Side-chain preferences of a minibinder against a bacterial ribbon-helix-helix protein

An isoleucine lying on a helix among several arginines gave this site its character, a nonpolar patch bordered by charge. It belonged to the target, a bacterial ribbon-helix-helix domain-containing protein, which was paired with a 94-residue minibinder. All structures and binding outcomes described here were computed, and none was measured.

Target sequence: MPYEQRSLRLDGQRRCLRLEPEFWSMLERIARQEQQALPWLIDRIDRHRQTGQGTGSALRCFVIRYFADRATGQQANRHHKDIV

Starting binder sequence: MKLEDLIERLKYIAEILNEFAKYLGSEKLIKKAKKFSEKIVDKIAETKDKEEIIKYLKEAYEIAKEILKEVPESQEELRYALTGEIKRLESILN

Folding the sequences together gives this model.
Amino acid sequence: MPYEQRSLRLDGQRRCLRLEPEFWSMLERIARQEQQALPWLIDRIDRHRQTGQGTGSALRCFVIRYFADRATGQQANRHHKDIV
Amino acid sequence: MKLEDLIERLKYIAEILNEFAKYLGSEKLIKKAKKFSEKIVDKIAETKDKEEIIKYLKEAYEIAKEILKEVPESQEELRYALTGEIKRLESILN
Repeated sequence: MPYEQRSLRLDGQRRCLRLEPEFWSMLERIARQEQQALPWLIDRIDRHRQTGQGTGSALRCFVIRYFADRATGQQANRHHKDIV
Repeated sequence: MKLEDLIERLKYIAEILNEFAKYLGSEKLIKKAKKFSEKIVDKIAETKDKEEIIKYLKEAYEIAKEILKEVPESQEELRYALTGEIKRLESILN
């Protein structure tokens, strides 16, 4: 099974999240680049997810968008409108 | 895999394909990924058939490979994410 499970505190509750190891690594890299603690970054992404979107889906889509924006030359070390 | 897990995977990969198509800026791929997403939204609301979902996953797999051909080799993070998803789809489809 390629999924890696981690426990995190989100919205004041302990949550278990399952993501592919690639996405965990990329989330950690984003957290370092944005100088944010990983749980804080994940909580913010989760709070801004679309209605009906699962937390895992929101995290995966955010990661792809983040690195796609960097590829187009956008500054990625500040809050993006997508994150607010 | 259970039907519910396959449906969730299908929803997830459809979103991923759209994000990649937008990044590439390819009108052809954007249209293809958008049409695929629209098609599955209606079908997964009504489906009861695991084999139908697997057929859509196979379609997603082909689109993913098409997209991968267009992602520059220098974009290591994007290629890493997409190849990981392709490998997982291959595991489901075998």

At the start, binder residues I16 and F20 on helix 1 and L78 on helix 4 met that isoleucine, target I64. Around them, binder E19 paired with target R65, binder E77 with target R29, and binder R88 with target E20 and E22. Each step made one or more swaps in the current lead, the best design up to that point.

Step 1. Swapping E to A at position 19 gave a poorer predicted binder, and the starting design was retained. On helix 1, E19 had formed a salt bridge with target R65. The alanine variant could not be placed reliably, so the structural cause remained uncertain.

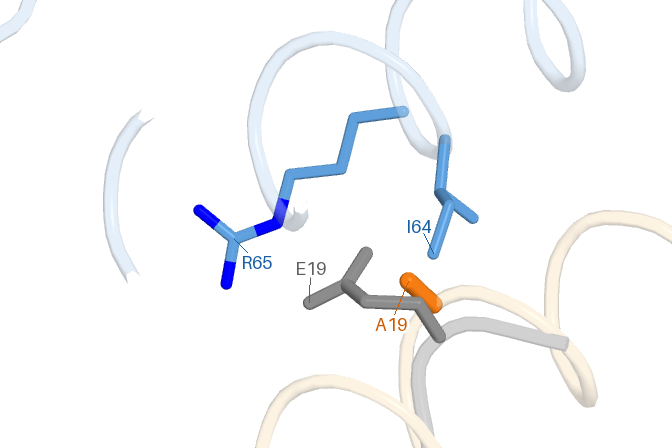
E to A at position 19 near target I64 and R65, with the old side chain gray, the new one orange and target residues blue. Throughout, dashed lines are the polar contacts of just the one model drawn; a bond that most other predictions lack is treated as absent in the text.

Step 2. Together, Y to Q at position 12, E to F at position 77 and L to I at position 78 left computed binding about level and were not adopted. Q12 traded packing against target R60 for a hydrogen bond to target Y3. F77 lost the salt bridge to target R29 but reached target M26, while I78 lost touch with target F67. Gains and losses may have cancelled.

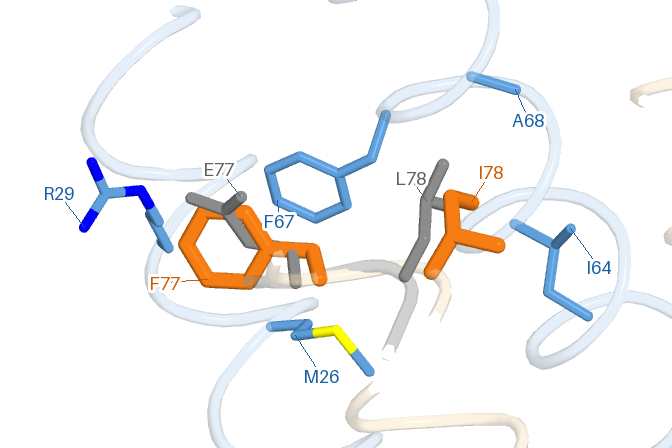
E to F at position 77 and L to I at position 78, with target M26, R29, I64, F67 and A68.

Step 3. With Y to V at position 23, computed binding went up sharply, and the variant became the current lead. The tyrosine on helix 1 had rested against target A68 and A71, whereas valine met I64 and A68. A compact, branched side chain probably fitted this nonpolar stretch of helix better than a large ring.

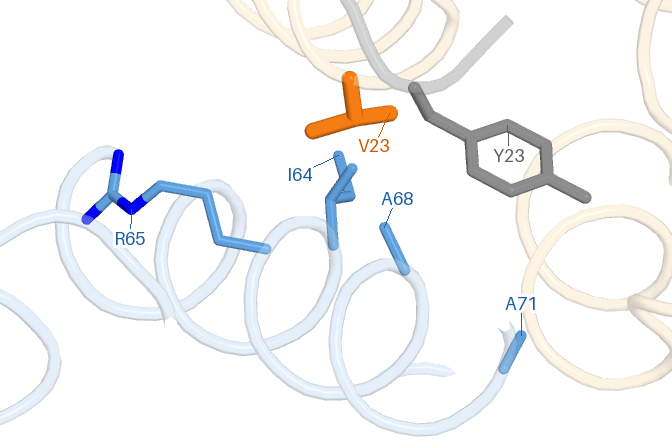
Y to V at position 23, with target I64, R65, A68 and A71.

Step 4. On its own, E to F at position 77 was predicted to diminish binding greatly and was discarded. The ring on helix 4 lay against target M26, R29 and F67, but could not reproduce the glutamate's salt bridge to R29. In this design, the added packing apparently did not repay that loss.

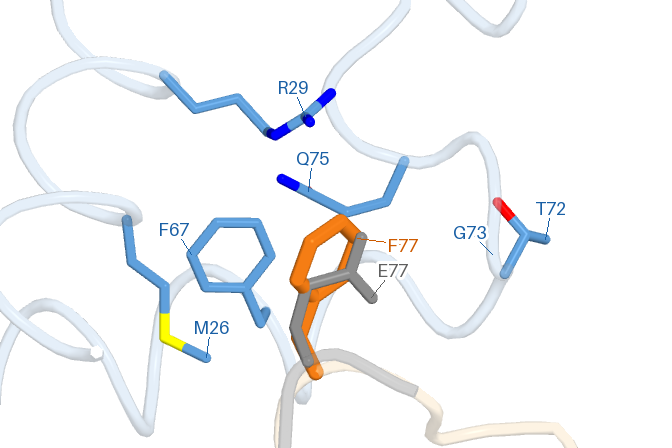
E to F at position 77, with target residues including M26, R29 and F67.

Step 5. The swap of L to E at position 78 underperformed badly in silico, so leucine stayed. From helix 4 it had covered target I64 and A68. No dependable bound arrangement emerged for the variant, although burying a carboxylate against nonpolar groups would plausibly be costly.

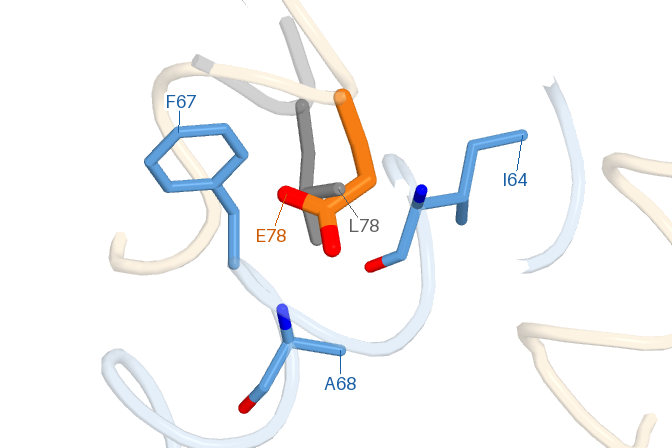
L to E at position 78, facing target I64, F67 and A68.

Step 6. After R to Y at position 88, predicted affinity was essentially unchanged, and the current lead stood. Late in helix 4, the arginine had touched target M1, Y3 and E20 and formed a salt bridge with E22. Tyrosine contacted target P2, E20 and E22 and hydrogen-bonded to E22, seemingly a fair exchange.

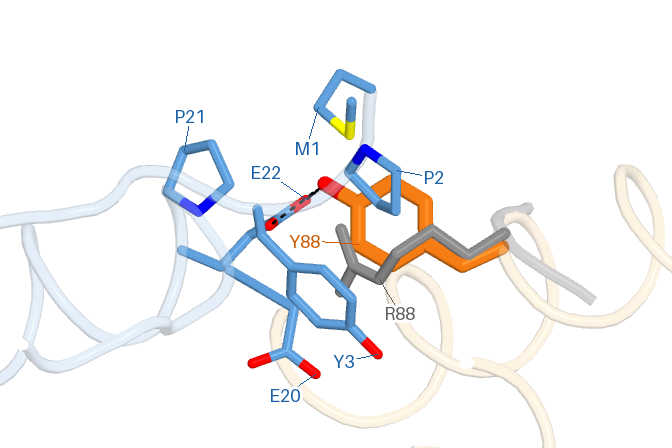
R to Y at position 88, with target M1, P2, Y3, E20, P21 and E22.

Step 7. Changing Y to N at position 12 produced a better predicted binder, which was carried forward. The asparagine on helix 1 preserved the tyrosine's contact with target R60 and added a hydrogen bond to target Y3. A short amide may have suited this polar spot because it could engage both neighbors.

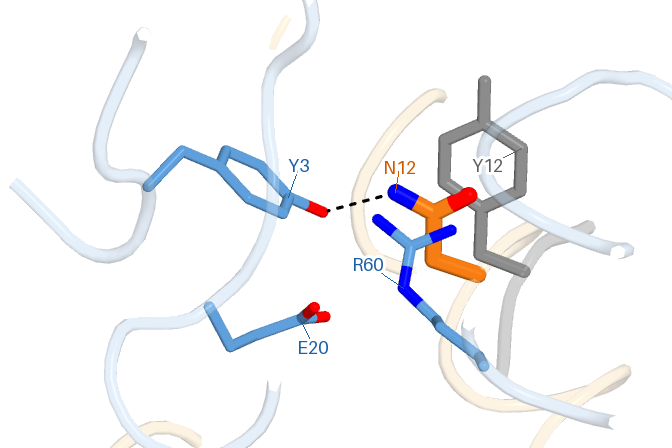
Y to N at position 12, with target Y3, E20 and R60.

Step 8. With E to Q at position 85, computed binding hardly moved, and the swap was not kept. E85 on helix 4 had sat close to the like charge of target E20. Glutamine removed that repulsion and hydrogen-bonded to target E20 and E22, so the contacts did not explain the lack of benefit.

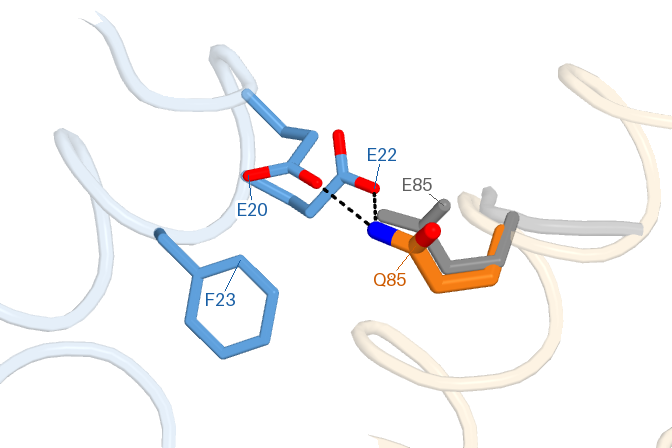
E to Q at position 85, beside target E20, E22 and F23.

Step 9. Following V to M at position 23, predicted affinity was much lower, and valine remained. It had been nestled against target I64, R65 and A68, of which methionine retained only A68. The longer, flexible chain presumably lacked the bulk near the backbone that this surface favored.

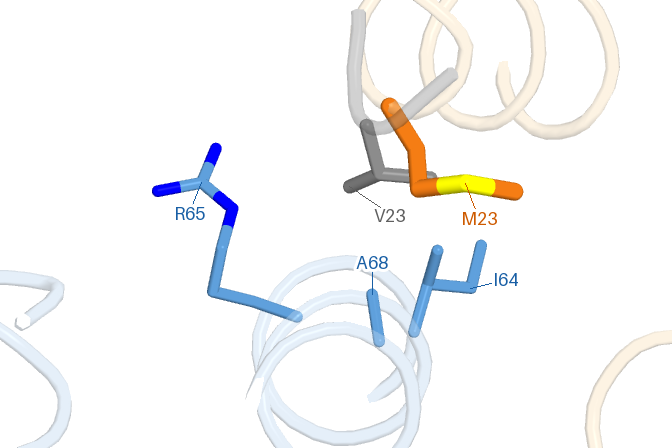
V to M at position 23, with target I64, R65 and A68.

Step 10. Combining I to V at position 16, E to R at position 77 and L to I at position 78 sent computed binding far down, and none was retained. V16 kept target F23 and R60 and added I64, while I78 kept the leucine's partners. R77 replaced a salt bridge with a like charge beside target R29, and binder V23 lost contact with target R65. Repulsion was a plausible cause, but no swap was isolated.

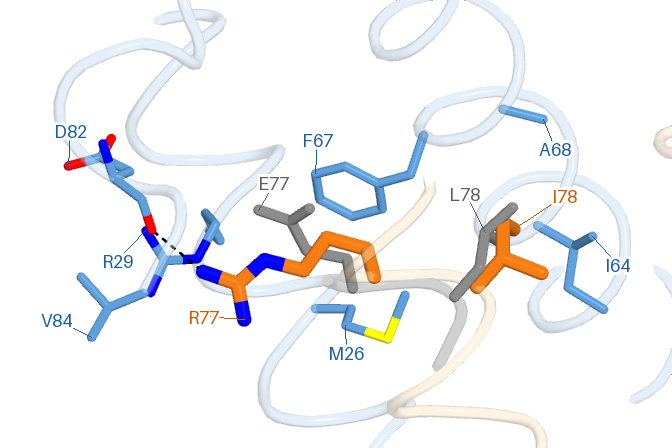
E to R at position 77 and L to I at position 78, with target residues including R29, I64, F67 and A68.

Step 11. Swapping L to Y at position 78 made a much poorer predicted binder, which was set aside. Tyrosine still lay on target I64 and A68 and hydrogen-bonded to their backbone, while binder E15 gained packing with target S57. These contacts did not account for the decline, though the polar ring may have been too large for the space.

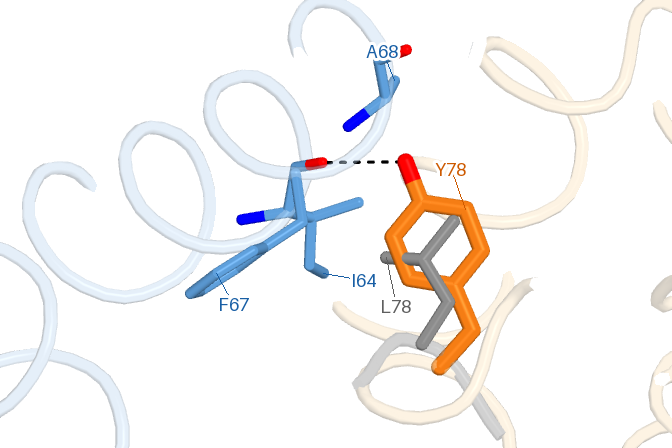
L to Y at position 78, with target I64, F67 and A68.

Step 12. The variant with E to F at position 19 strongly underperformed the current lead in silico and was dropped. Phenylalanine kept contact with target C61 and I64 and added R60, but lost the salt bridge to R65. Binder E15 again settled against target S57. Ring bulk, perhaps compounded by the missing charge, could have been responsible.

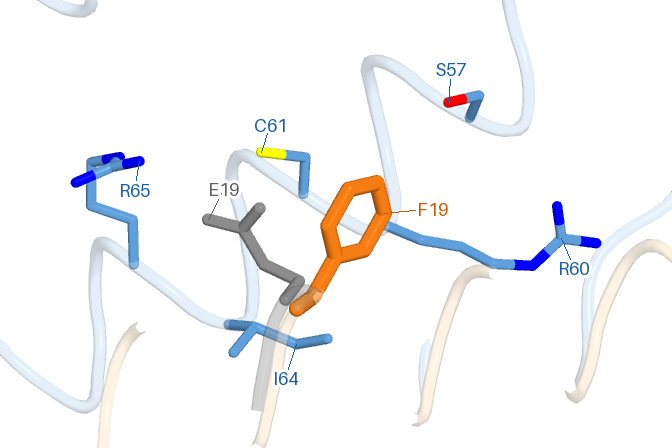
E to F at position 19, with target S57, R60, C61, I64 and R65.

Step 13. Swapping G to I at position 84 was predicted to diminish binding severely, so glycine was kept. On helix 4 it had only grazed target E22. Isoleucine pressed against that residue, and binder E85 lost its packing with target E20, suggesting that the added bulk held the helix off this acidic patch.

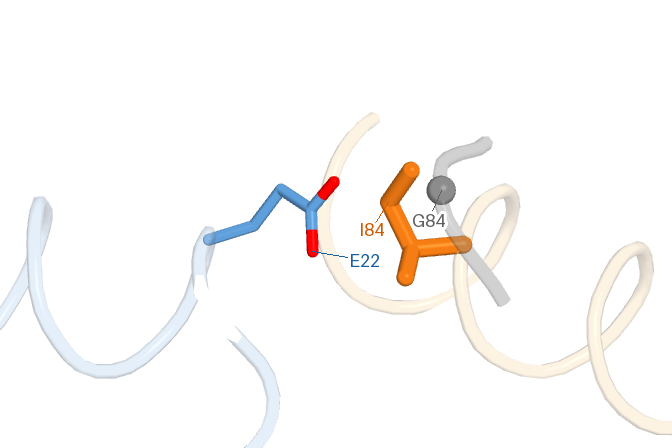
G to I at position 84, beside target E22.

Step 14. A variant with R to Q at position 9, E to D at position 15 and A to L at position 81 outperformed the current lead in silico and replaced it. On helix 1, Q9 hydrogen-bonded to target Y3, which the arginine had only leaned on, and D15 preserved the hydrogen bond to target S57. On helix 4, alanine had reached only target M26, whereas leucine also met E22, F23 and V63. Binder N12 gained a hydrogen bond to target R60 and binder E77 touched target M26, though binder E85 now neared the like charge of target E22. Fuller nonpolar packing may have helped, but the swaps were not tested separately.

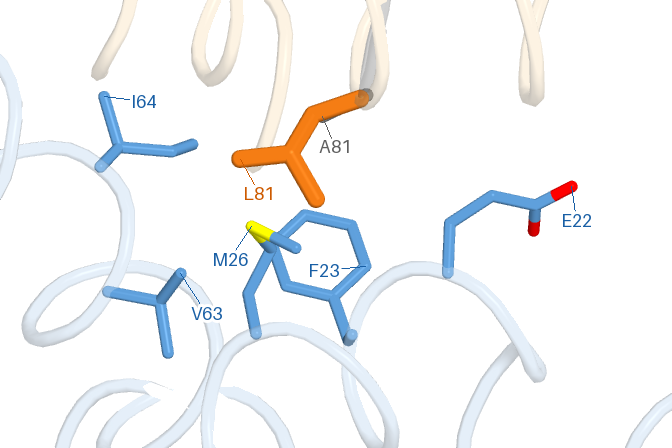
A to L at position 81, with target E22, F23, M26, V63 and I64.

Step 15. After F to H at position 20, Q to M at position 75 and E to Q at position 77, predicted affinity was far lower, and all three were discarded. F20 had covered target I64, Q75 in a binder loop had touched target A71, and E77 had paired with target R29 while resting on M26 and F67. The modelled complex was too uncertain to show new contacts, and no single swap could be blamed.

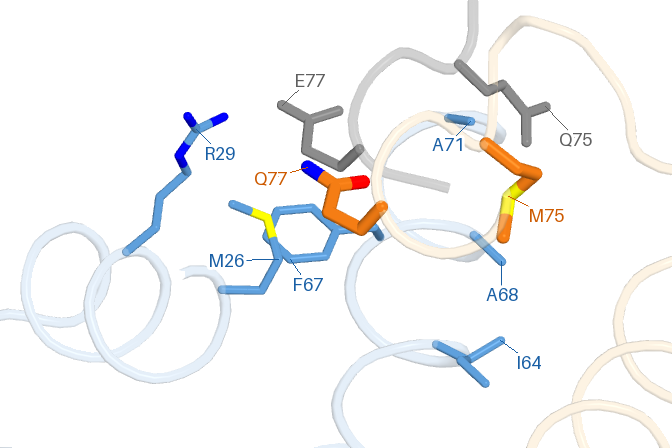
E to Q at position 77 and Q to M at position 75, overlaid on the earlier design's pose, with target M26, R29, I64, F67, A68 and A71.

Step 16. Changing E to S at position 19 made little difference to computed binding, and glutamate stayed. Serine gave up the salt bridge to target R65 but still touched C61 and I64. The charge pair thus appeared dispensable here, although alanine and phenylalanine had fared poorly in earlier designs.

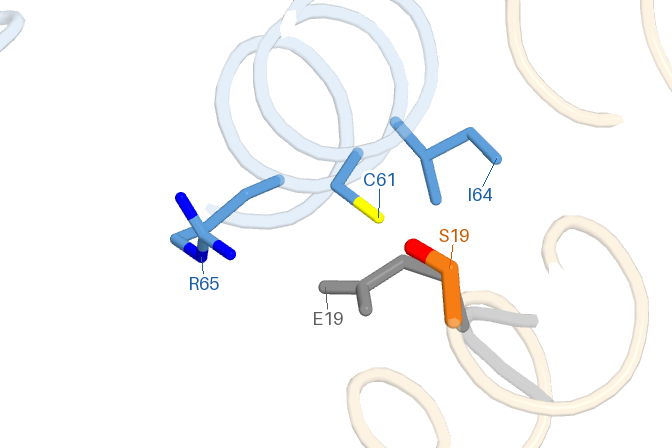
E to S at position 19, with target C61, I64 and R65.

Step 17. Swapping V to I at position 23 yielded a comparable predicted binder, which was not adopted. Isoleucine kept the valine's contacts with target I64 and A68 and added R65. Both side chains branch next to the backbone, which may explain why either served.

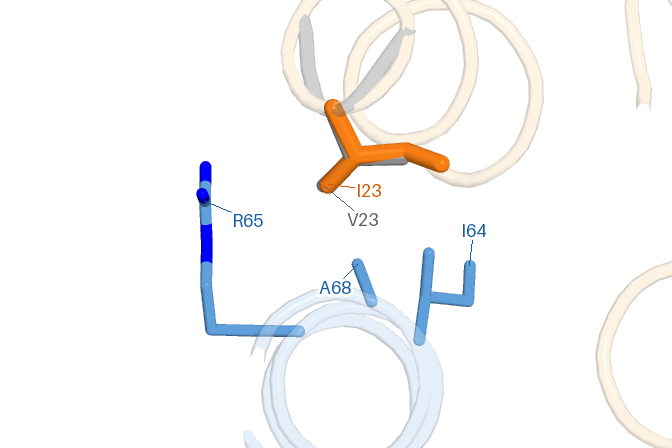
V to I at position 23, with target I64, R65 and A68.

Step 18. When E to F at position 77 was repeated, predicted affinity held about steady, and the current lead was kept. Phenylalanine again lay against target M26, R29 and F67 at the cost of the salt bridge. Those contacts did not explain the contrast with step 4, although the swaps adopted since then may have left the interface less reliant on that bridge.

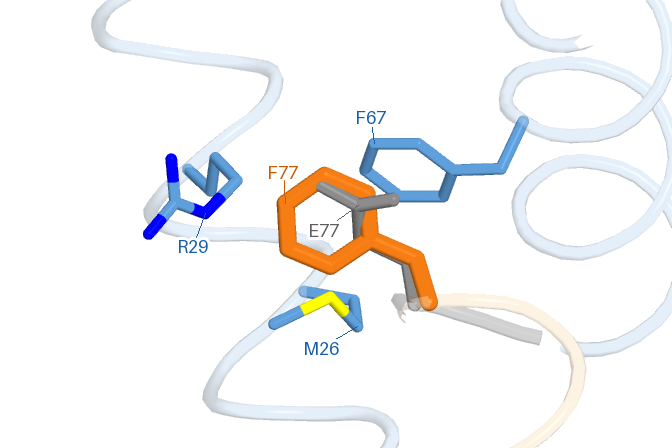
E to F at position 77, with target M26, R29 and F67.

Step 19. With E to R at position 8, Q to S at position 75 and E to R at position 85, computed binding went down, and the variant was dropped. On helix 1, R8 touched target Y3 but turned a salt bridge with target R18 into a meeting of like charges. S75 only brushed target A71, on which glutamine had rested. R85 replaced repulsion with a salt bridge to target E20 and a backbone hydrogen bond to E22. The losses seemingly outweighed that gain, though their separate shares were unknown.

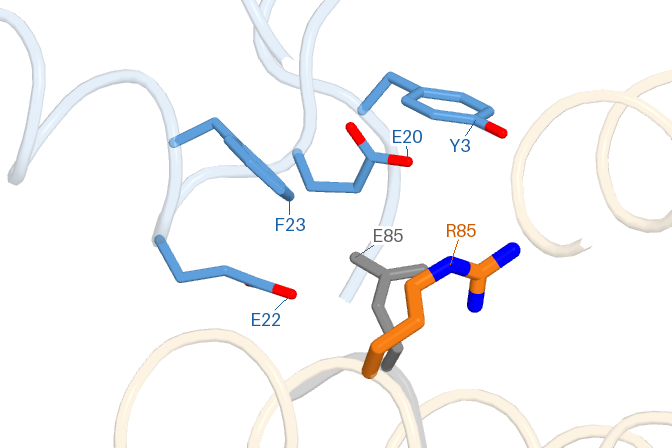
E to R at position 85, with target Y3, E20, E22 and F23.

The best design overall came from step 14 and was a far better predicted binder than the start, with a confidently modelled interface. It differed from the start in carrying Q9, N12, D15, V23 and L81.

Final binder sequence: MKLEDLIEQLKNIADILNEFAKVLGSEKLIKKAKKFSEKIVDKIAETKDKEEIIKYLKEAYEIAKEILKEVPESQEELRYLLTGEIKRLESILN

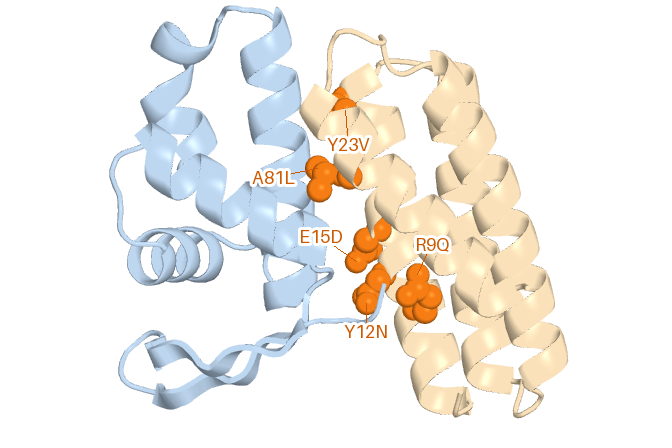
The whole final complex, with the target pale blue, the binder pale orange and side chains that differ from the start as orange spheres.

The predictions favored a binder whose helices 1 and 4 covered target F23, M26, V63, I64, F67 and A68 with closely fitting nonpolar side chains. That meant valine or isoleucine at position 23 and leucine at 78, accompanied by binder I16, F20, Y80 and L81, whose individual contributions were not isolated. At the polar rim, they favored asparagine at 12, between target Y3 and R60, alongside hydrogen-bonding residues at 9 and 15. Glutamates at 8, 19 and 77 met target R18, R65 and R29, although the final design tolerated serine at 19 or phenylalanine at 77. Arginine or tyrosine served at 88, and glutamate or glutamine at 85. The predictions argued against tyrosine or methionine at 23, glutamate or tyrosine at 78, alanine or phenylalanine at 19, bulk in place of glycine at 84 and, more tentatively, positive charges facing the target's arginines.